The target was an Asp23/Gls24 family envelope stress response protein from Actinomycetes.

Target sequence: MSTPDAVAIERAVRAVPGVGAMHAGPHGTASSFTADGRIWGVRIAPDAIDIHVTSYPGLDLQALGKAVRAAVLAVAGDYAGKVRVHIEDLVEPDDLASDAGQPSPGRTS

Starting binder sequence: SEEKKKRKYNKILQIMLKGMRKVRKILRKTGGKDKKARKLFKKLSPDVEKLRKLMEEDNFDFDEEEMEEIFFDFRMDMAQ

A model of the two together, with the target as the first chain:
Amino acid sequence: MSTPDAVAIERAVRAVPGVGAMHAGPHGTASSFTADGRIWGVRIAPDAIDIHVTSYPGLDLQALGKAVRAAVLAVAGDYAGKVRVHIEDLVEPDDLASDAGQPSPGRTS
Amino acid sequence: SEEKKKRKYNKILQIMLKGMRKVRKILRKTGGKDKKARKLFKKLSPDVEKLRKLMEEDNFDFDEEEMEEIFFDFRMDMAQ
Repeated sequence: MSTPDAVAIERAVRAVPGVGAMHAGPHGTASSFTADGRIWGVRIAPDAIDIHVTSYPGLDLQALGKAVRAAVLAVAGDYAGKVRVHIEDLVEPDDLASDAGQPSPGRTS
Repeated sequence: SEEKKKRKYNKILQIMLKGMRKVRKILRKTGGKDKKARKLFKKLSPDVEKLRKLMEEDNFDFDEEEMEEIFFDFRMDMAQ
């Protein structure tokens, strides 16, 4: 069984309409380490992939979570574990205005 | 209907997430020294996490009465 590609997963998640940013999780520890560095919001384990994101406000959060899960499964190859999607926070208007469309993992909300 | 229940849960969860963000902002601005905000964060975090996790599960089988109780308590605590 090949290990899923955290970079491909992050890219797929960020491409889902409504995803604001990757999020470091409630304890700041949700990440994967790759040869190219740390990928926030993606934790890969034998039993589950955990994805942590923010959502734009006003969206159907369950539908967003399902779309993110589907996007992860589409790039995860033959991964046999669960994909769990955690919508940790909503994007604030101030964050959008001050961050000019550059969401970053680990930003506190 | 199931669609109506899901829209209700979605609305409630977003209200609760916005409230928790407000509490977190107070704690950041005060360096954790606002006792009221600390108590509120500690009291509300488990319930918000419970609703958030249930909304993320494939089998969305959430007790509407429990949801309404959690939301009522959330609003009462935030109002003080």

All structures and binding effects here are computational predictions; nothing was measured experimentally.

## Variant 1

R21Y with E56T seemed, in the prediction, to hurt binding. The binder's Arg21, in helix 1, had formed salt bridges with target Asp89 and Glu92, while its loop residue Glu56 had hydrogen-bonded to target His86. Tyrosine cannot supply that positive charge, but the variant could not be placed reliably, and either mutation might have been responsible.

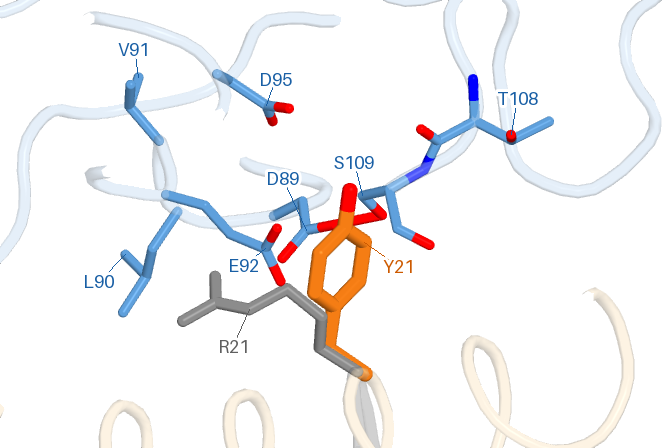
R21Y overlaid on the earlier pose near target Asp89, Leu90 and Glu92, with the old side chain gray, the new one orange and target residues blue. The close-ups each come from a single predicted structure, whose polar contacts are dashed; only those that persist from model to model count as bonds in the text.

## Variant 2

Q14H, R52Q and D61E together gave probably tighter predicted binding than the starting design. In helix 1, His14 kept a hydrogen bond to the target's Gly58 backbone and packed more broadly, reaching Pro57. In helix 2, Gln52 traded arginine's salt bridge with target Glu88 for packing and a backbone hydrogen bond at Ile87. Binder position 61 made no steady contact either way. All three were carried forward, their separate contributions unknown.

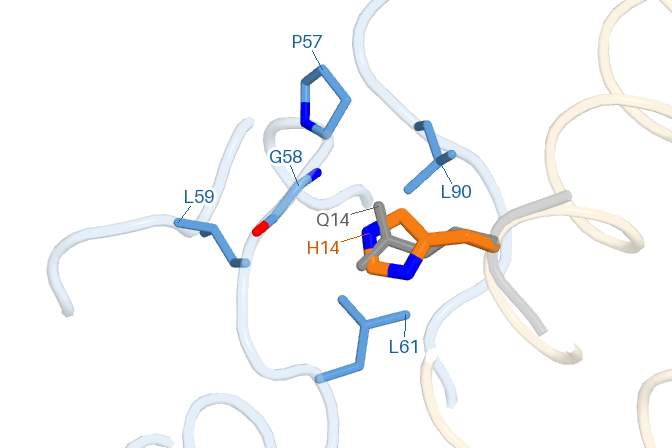
Q14H beside target Pro57, Gly58, Leu59, Leu61 and Leu90.

## Variant 3

The variant with K11R, H14Q and F60L performed worse in the prediction than the best design so far. It removed the binder's His14 ring and the Phe60 ring that had rested against target Gln62; Lys11 had no steady partner. Lost packing was a plausible cause, though the binding geometry was uncertain.

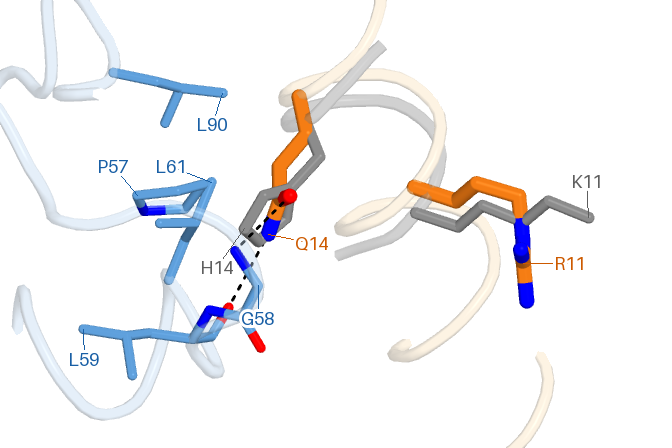
H14Q and K11R, with target Pro57, Gly58, Leu59, Leu61 and Leu90.

## Variant 4

The binder carrying Q52E showed a predicted loss of affinity, and no dependable pose emerged. Gln52 had hydrogen-bonded to the target's Ile87 backbone. Glutamate has nearly the same shape, but it lacks the amide hydrogen-bond donor and would bring negative charge near target Glu88. Either difference could explain the loss.

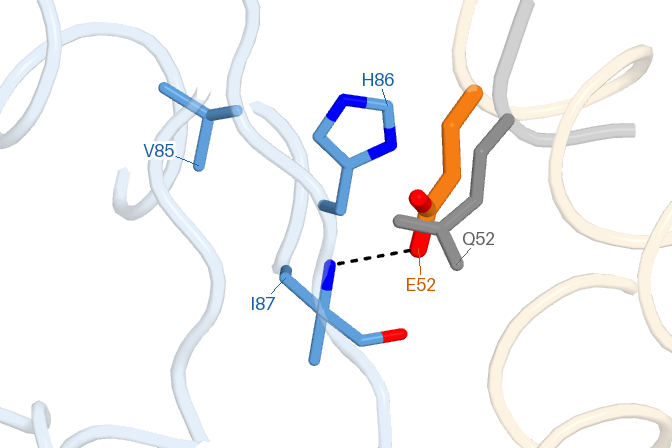
Q52E beside target Val85, His86 and Ile87.

## Variant 5

With P46K and F60Q in place, the target was predicted to be engaged better, and both mutations were kept. Binder position 46 made no steady contact before or after, and Gln60 gave up phenylalanine's packing on target Gln62. Elsewhere, the binder's Lys6 and Asn10 gained contacts with target Asp60, and Asn10 exchanged a backbone hydrogen bond at Leu59 for one at Gln62. Proline disrupts helices, so removing it may have steadied helix 2.

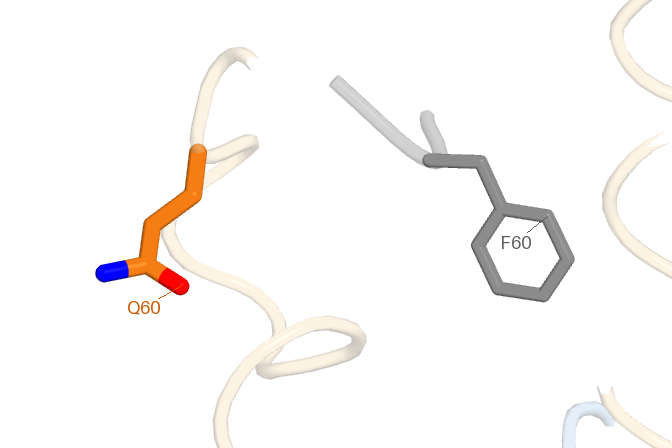
F60Q, with the previous binder overlaid on the new pose and no target residue near enough to show.

## Variant 6

The reversal Q60F appeared to help predicted binding and was retained. Phe60 again packed against target Gln62, and the binder's neighboring Glu56 and Asp58 gained salt bridges with target Lys82 and Arg69, respectively. The ring may have anchored this loop. The design now differed from variant 2 only by P46K, suggesting that this mutation had driven the preceding gain.

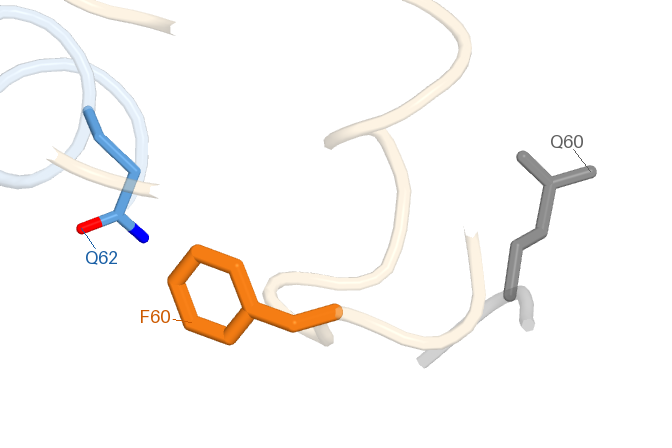
Q60F beside target Gln62, with the previous binder overlaid on the new pose.

## Variant 7

K11R was probably indistinguishable from the best design so far in predicted affinity, and was not kept. Neither side chain at this helix 1 position held a steady target contact. This suggested that the mutations at positions 14 and 60 had caused the loss in variant 3.

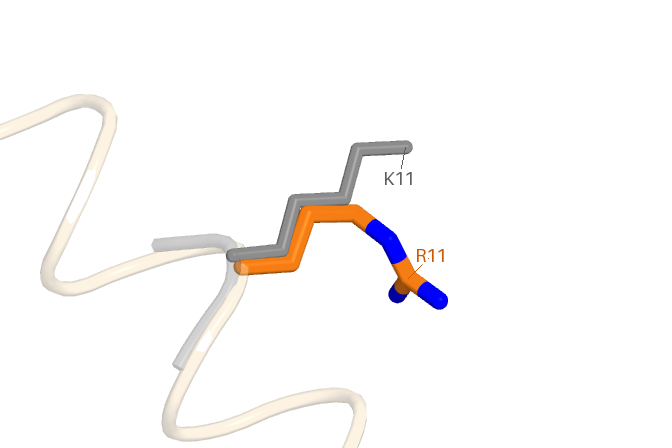
K11R, with no target residue near enough to show.

## Variant 8

The Q80N variant was computed to perform on par with the best design so far. The binder's last residue stayed clear of the target in both forms. A hydrogen bond appeared between binder Arg24 and the target's Glu88 backbone, without evident benefit, and Gln80 remained.

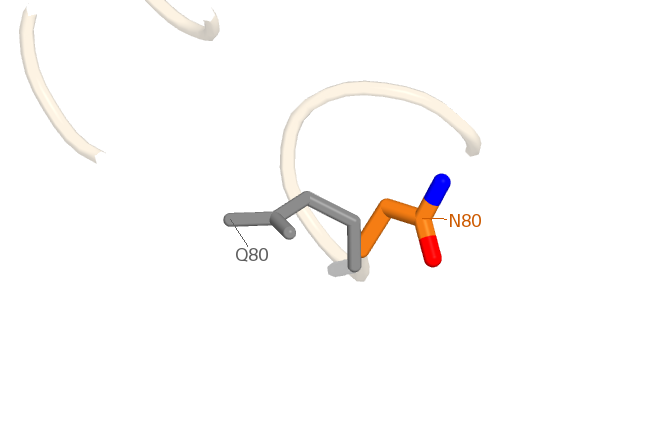
Q80N, with no target residue in range.

## Variant 9

The binder carrying L13V, H14L and S45I showed a large predicted loss of affinity. Its Leu13 and His14 had both packed on target Leu61, whereas Ser45 had only grazed Pro26. Valine is shorter and less suited to helices than leucine, and Leu14 has neither a ring nor a polar group. Without a trustworthy pose, the causes could not be separated.

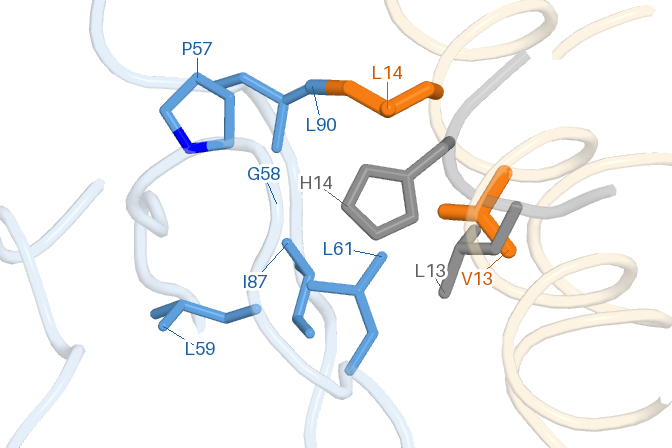
H14L and L13V near target Gly58, Leu61, Ile87 and Leu90.

## Variant 10

With E69K in place, the target was predicted to be engaged about as well as before. This helix 3 position had no lasting target contact with either charge, which probably explained the tolerance. The mutation was not carried forward.

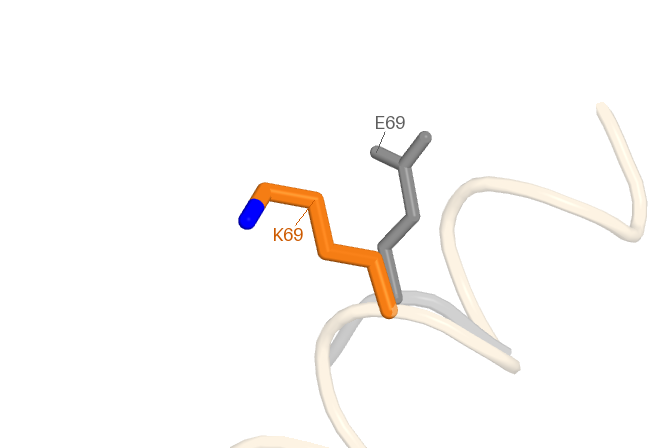
E69K, with no target residue close by.

## Variant 11

L17I, M55A and E57G seemed to hurt predicted binding severely. The binder's Leu17 had packed on target Ile87 and Leu90; isoleucine kept Ile87 but met the charged Asp89 instead of Leu90. Ala55 scarcely reached target Gln62, where methionine had packed, and Gly57 lost a faint contact with Lys82. Binder Asp58 also lost its contacts with target Lys66 and Arg69. Both helix 1 and the loop thus appeared to fit less well.

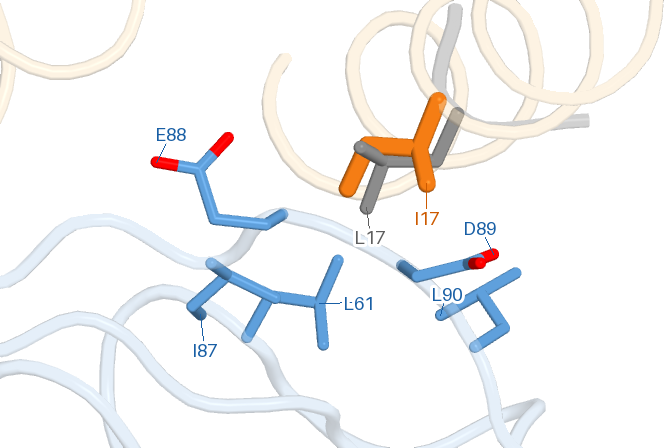
L17I among target Leu61, Ile87, Asp89 and Leu90.

## Variant 12

N10R, L13M and E49H gave probably much looser predicted binding, with no clear arrangement on the target. The binder's Asn10 had hydrogen-bonded to target Asp60 and the backbone of Leu61 and Gln62, a network that the much longer arginine was unlikely to reproduce. Changing Leu13, against target Leu61, or Glu49, at the edge of His86, might also have contributed.

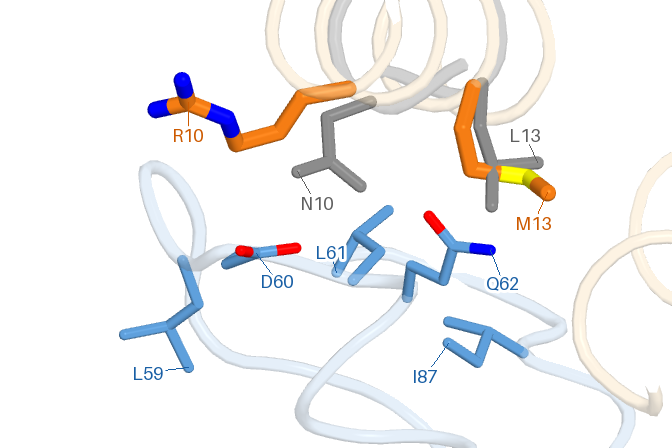
N10R and L13M near target Asp60, Leu61 and Gln62.

## Variant 13

The variant with L17N and D58K performed far worse in the prediction, and its placement was unresolved. Asn17 put a polar amide where leucine had met the target's hydrophobic Ile87 and Leu90. Lys58 reversed the charge that had paired with target Arg69, beside Lys66. Either mismatch could have been costly.

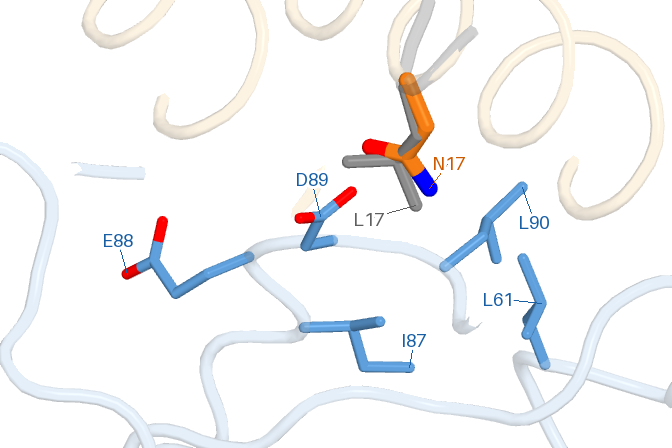
L17N overlaid on the earlier pose near target Leu61, Ile87 and Leu90.

## Variant 14

The binder carrying L13F and E56M showed a steep predicted drop in affinity. Phe13 still packed on target Leu61, but the binder's Lys6 and Tyr9 lost their packing on Gln62, and Asn10 its packing on Leu61, perhaps because the bulkier ring shifted helix 1. Met56 lay against target Gly65 and Arg69, giving up glutamate's salt bridge with Lys82 and packing on Arg84.

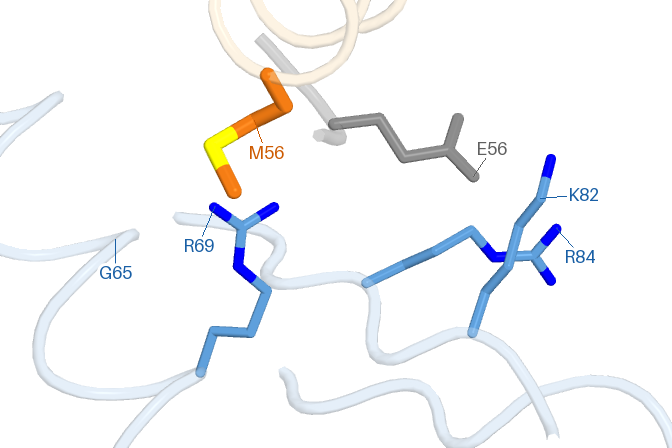
E56M with target Gly65, Arg69, Lys82 and Arg84.

## Variant 15

With R24K, E56D and E57K in place, the target was predicted to be engaged less well. The binder's Lys24 preserved the salt bridge with target Asp89 and added a hydrogen bond to the Glu88 backbone. However, the shorter Asp56 lost the Lys82 salt bridge and only brushed Arg84, while Lys57 had no steady partner. The loop mutations therefore seemed the likelier cause.

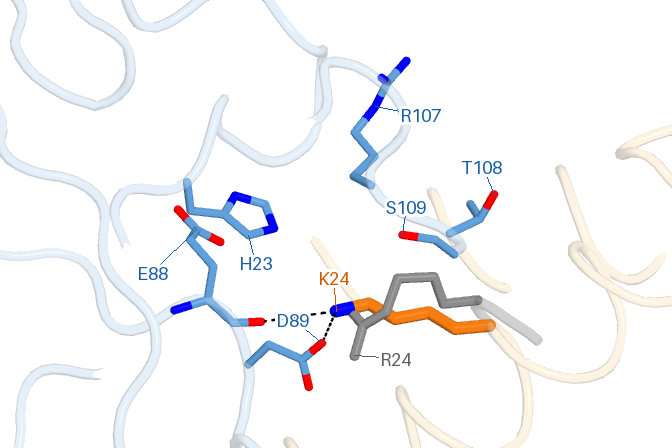
R24K beside target Glu88 and Asp89.

## Variant 16

L17H seemed to hurt predicted binding greatly, leaving no convincing pose. As a lone mutation, it established the importance of binder Leu17 in these predictions. A rigid, polar imidazole presumably fitted poorly against target Ile87 and Leu90, consistent with the other losses involving this position.

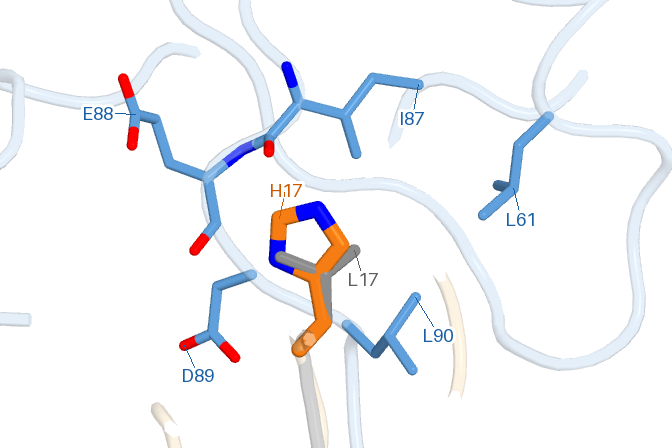
L17H overlaid on the earlier pose near target Leu61, Ile87 and Leu90.

## Variant 17

H14Y gave probably tighter predicted binding than the best design so far, and was kept. Tyr14 preserved histidine's packing on target Gly58, Leu61 and Leu90 and its hydrogen bond to the Gly58 backbone, and added one to the Leu59 backbone. A larger ring with a hydroxyl group apparently suited this mix of hydrophobic side chains and exposed backbone.

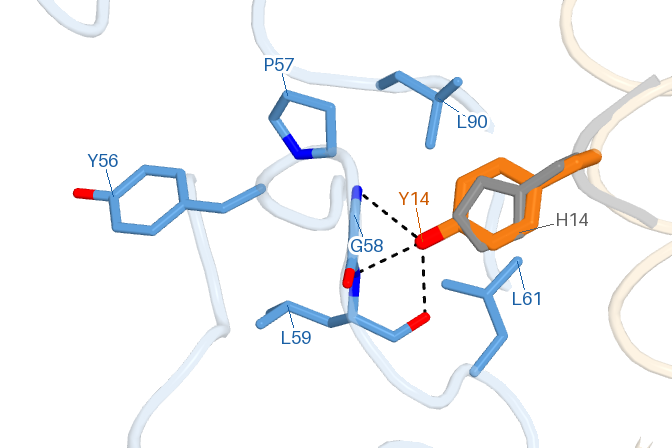
H14Y beside target Gly58, Leu59, Leu61 and Leu90.

## The final design and the target's preferences

Variant 17 was the best design overall. It carried Q14Y, P46K, R52Q and D61E, had a confidently modelled interface, and was predicted to bind far better than the starting design.

Final binder sequence: SEEKKKRKYNKILYIMLKGMRKVRKILRKTGGKDKKARKLFKKLSKDVEKLQKLMEEDNFEFDEEEMEEIFFDFRMDMAQ

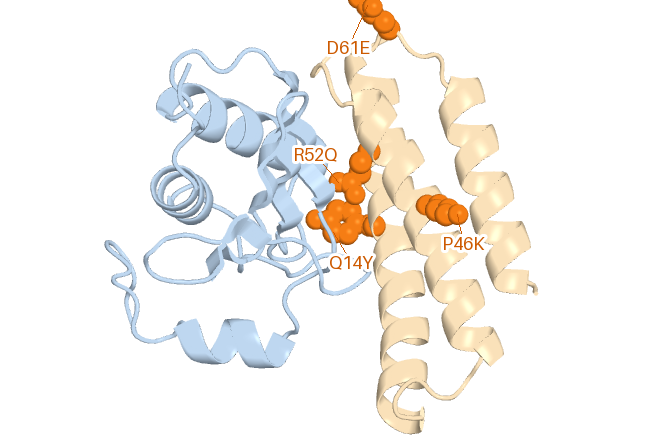
The final complex, with the target pale blue, the binder pale orange and side chains that differ from the start as orange spheres.

The predictions favored a binder whose helix 1 covered the target's Leu61, Ile87 and Leu90 with leucines at positions 13 and 17 and tyrosine at 14. Around this hydrophobic center, they favored hydrogen bonds to the target's backbone from Asn10, Tyr14 and Gln52, along with Phe60 packed against target Gln62 and lysine rather than proline at binder position 46.

Complementary charges completed the modelled interface: binder Lys6 faced target Asp60, Arg21 and Arg24 faced Asp89, and the acidic loop at positions 56 to 58 faced Lys82 and Arg69. Binder positions 11, 69 and 80 tolerated the substitutions tried.

The clearest predicted penalties came from histidine at binder position 17, glutamate at 52 and glutamine at 60. Replacing Asn10, Leu13 or Arg21, or disturbing the acidic loop, also looked unfavorable, although that evidence came only from combined mutations.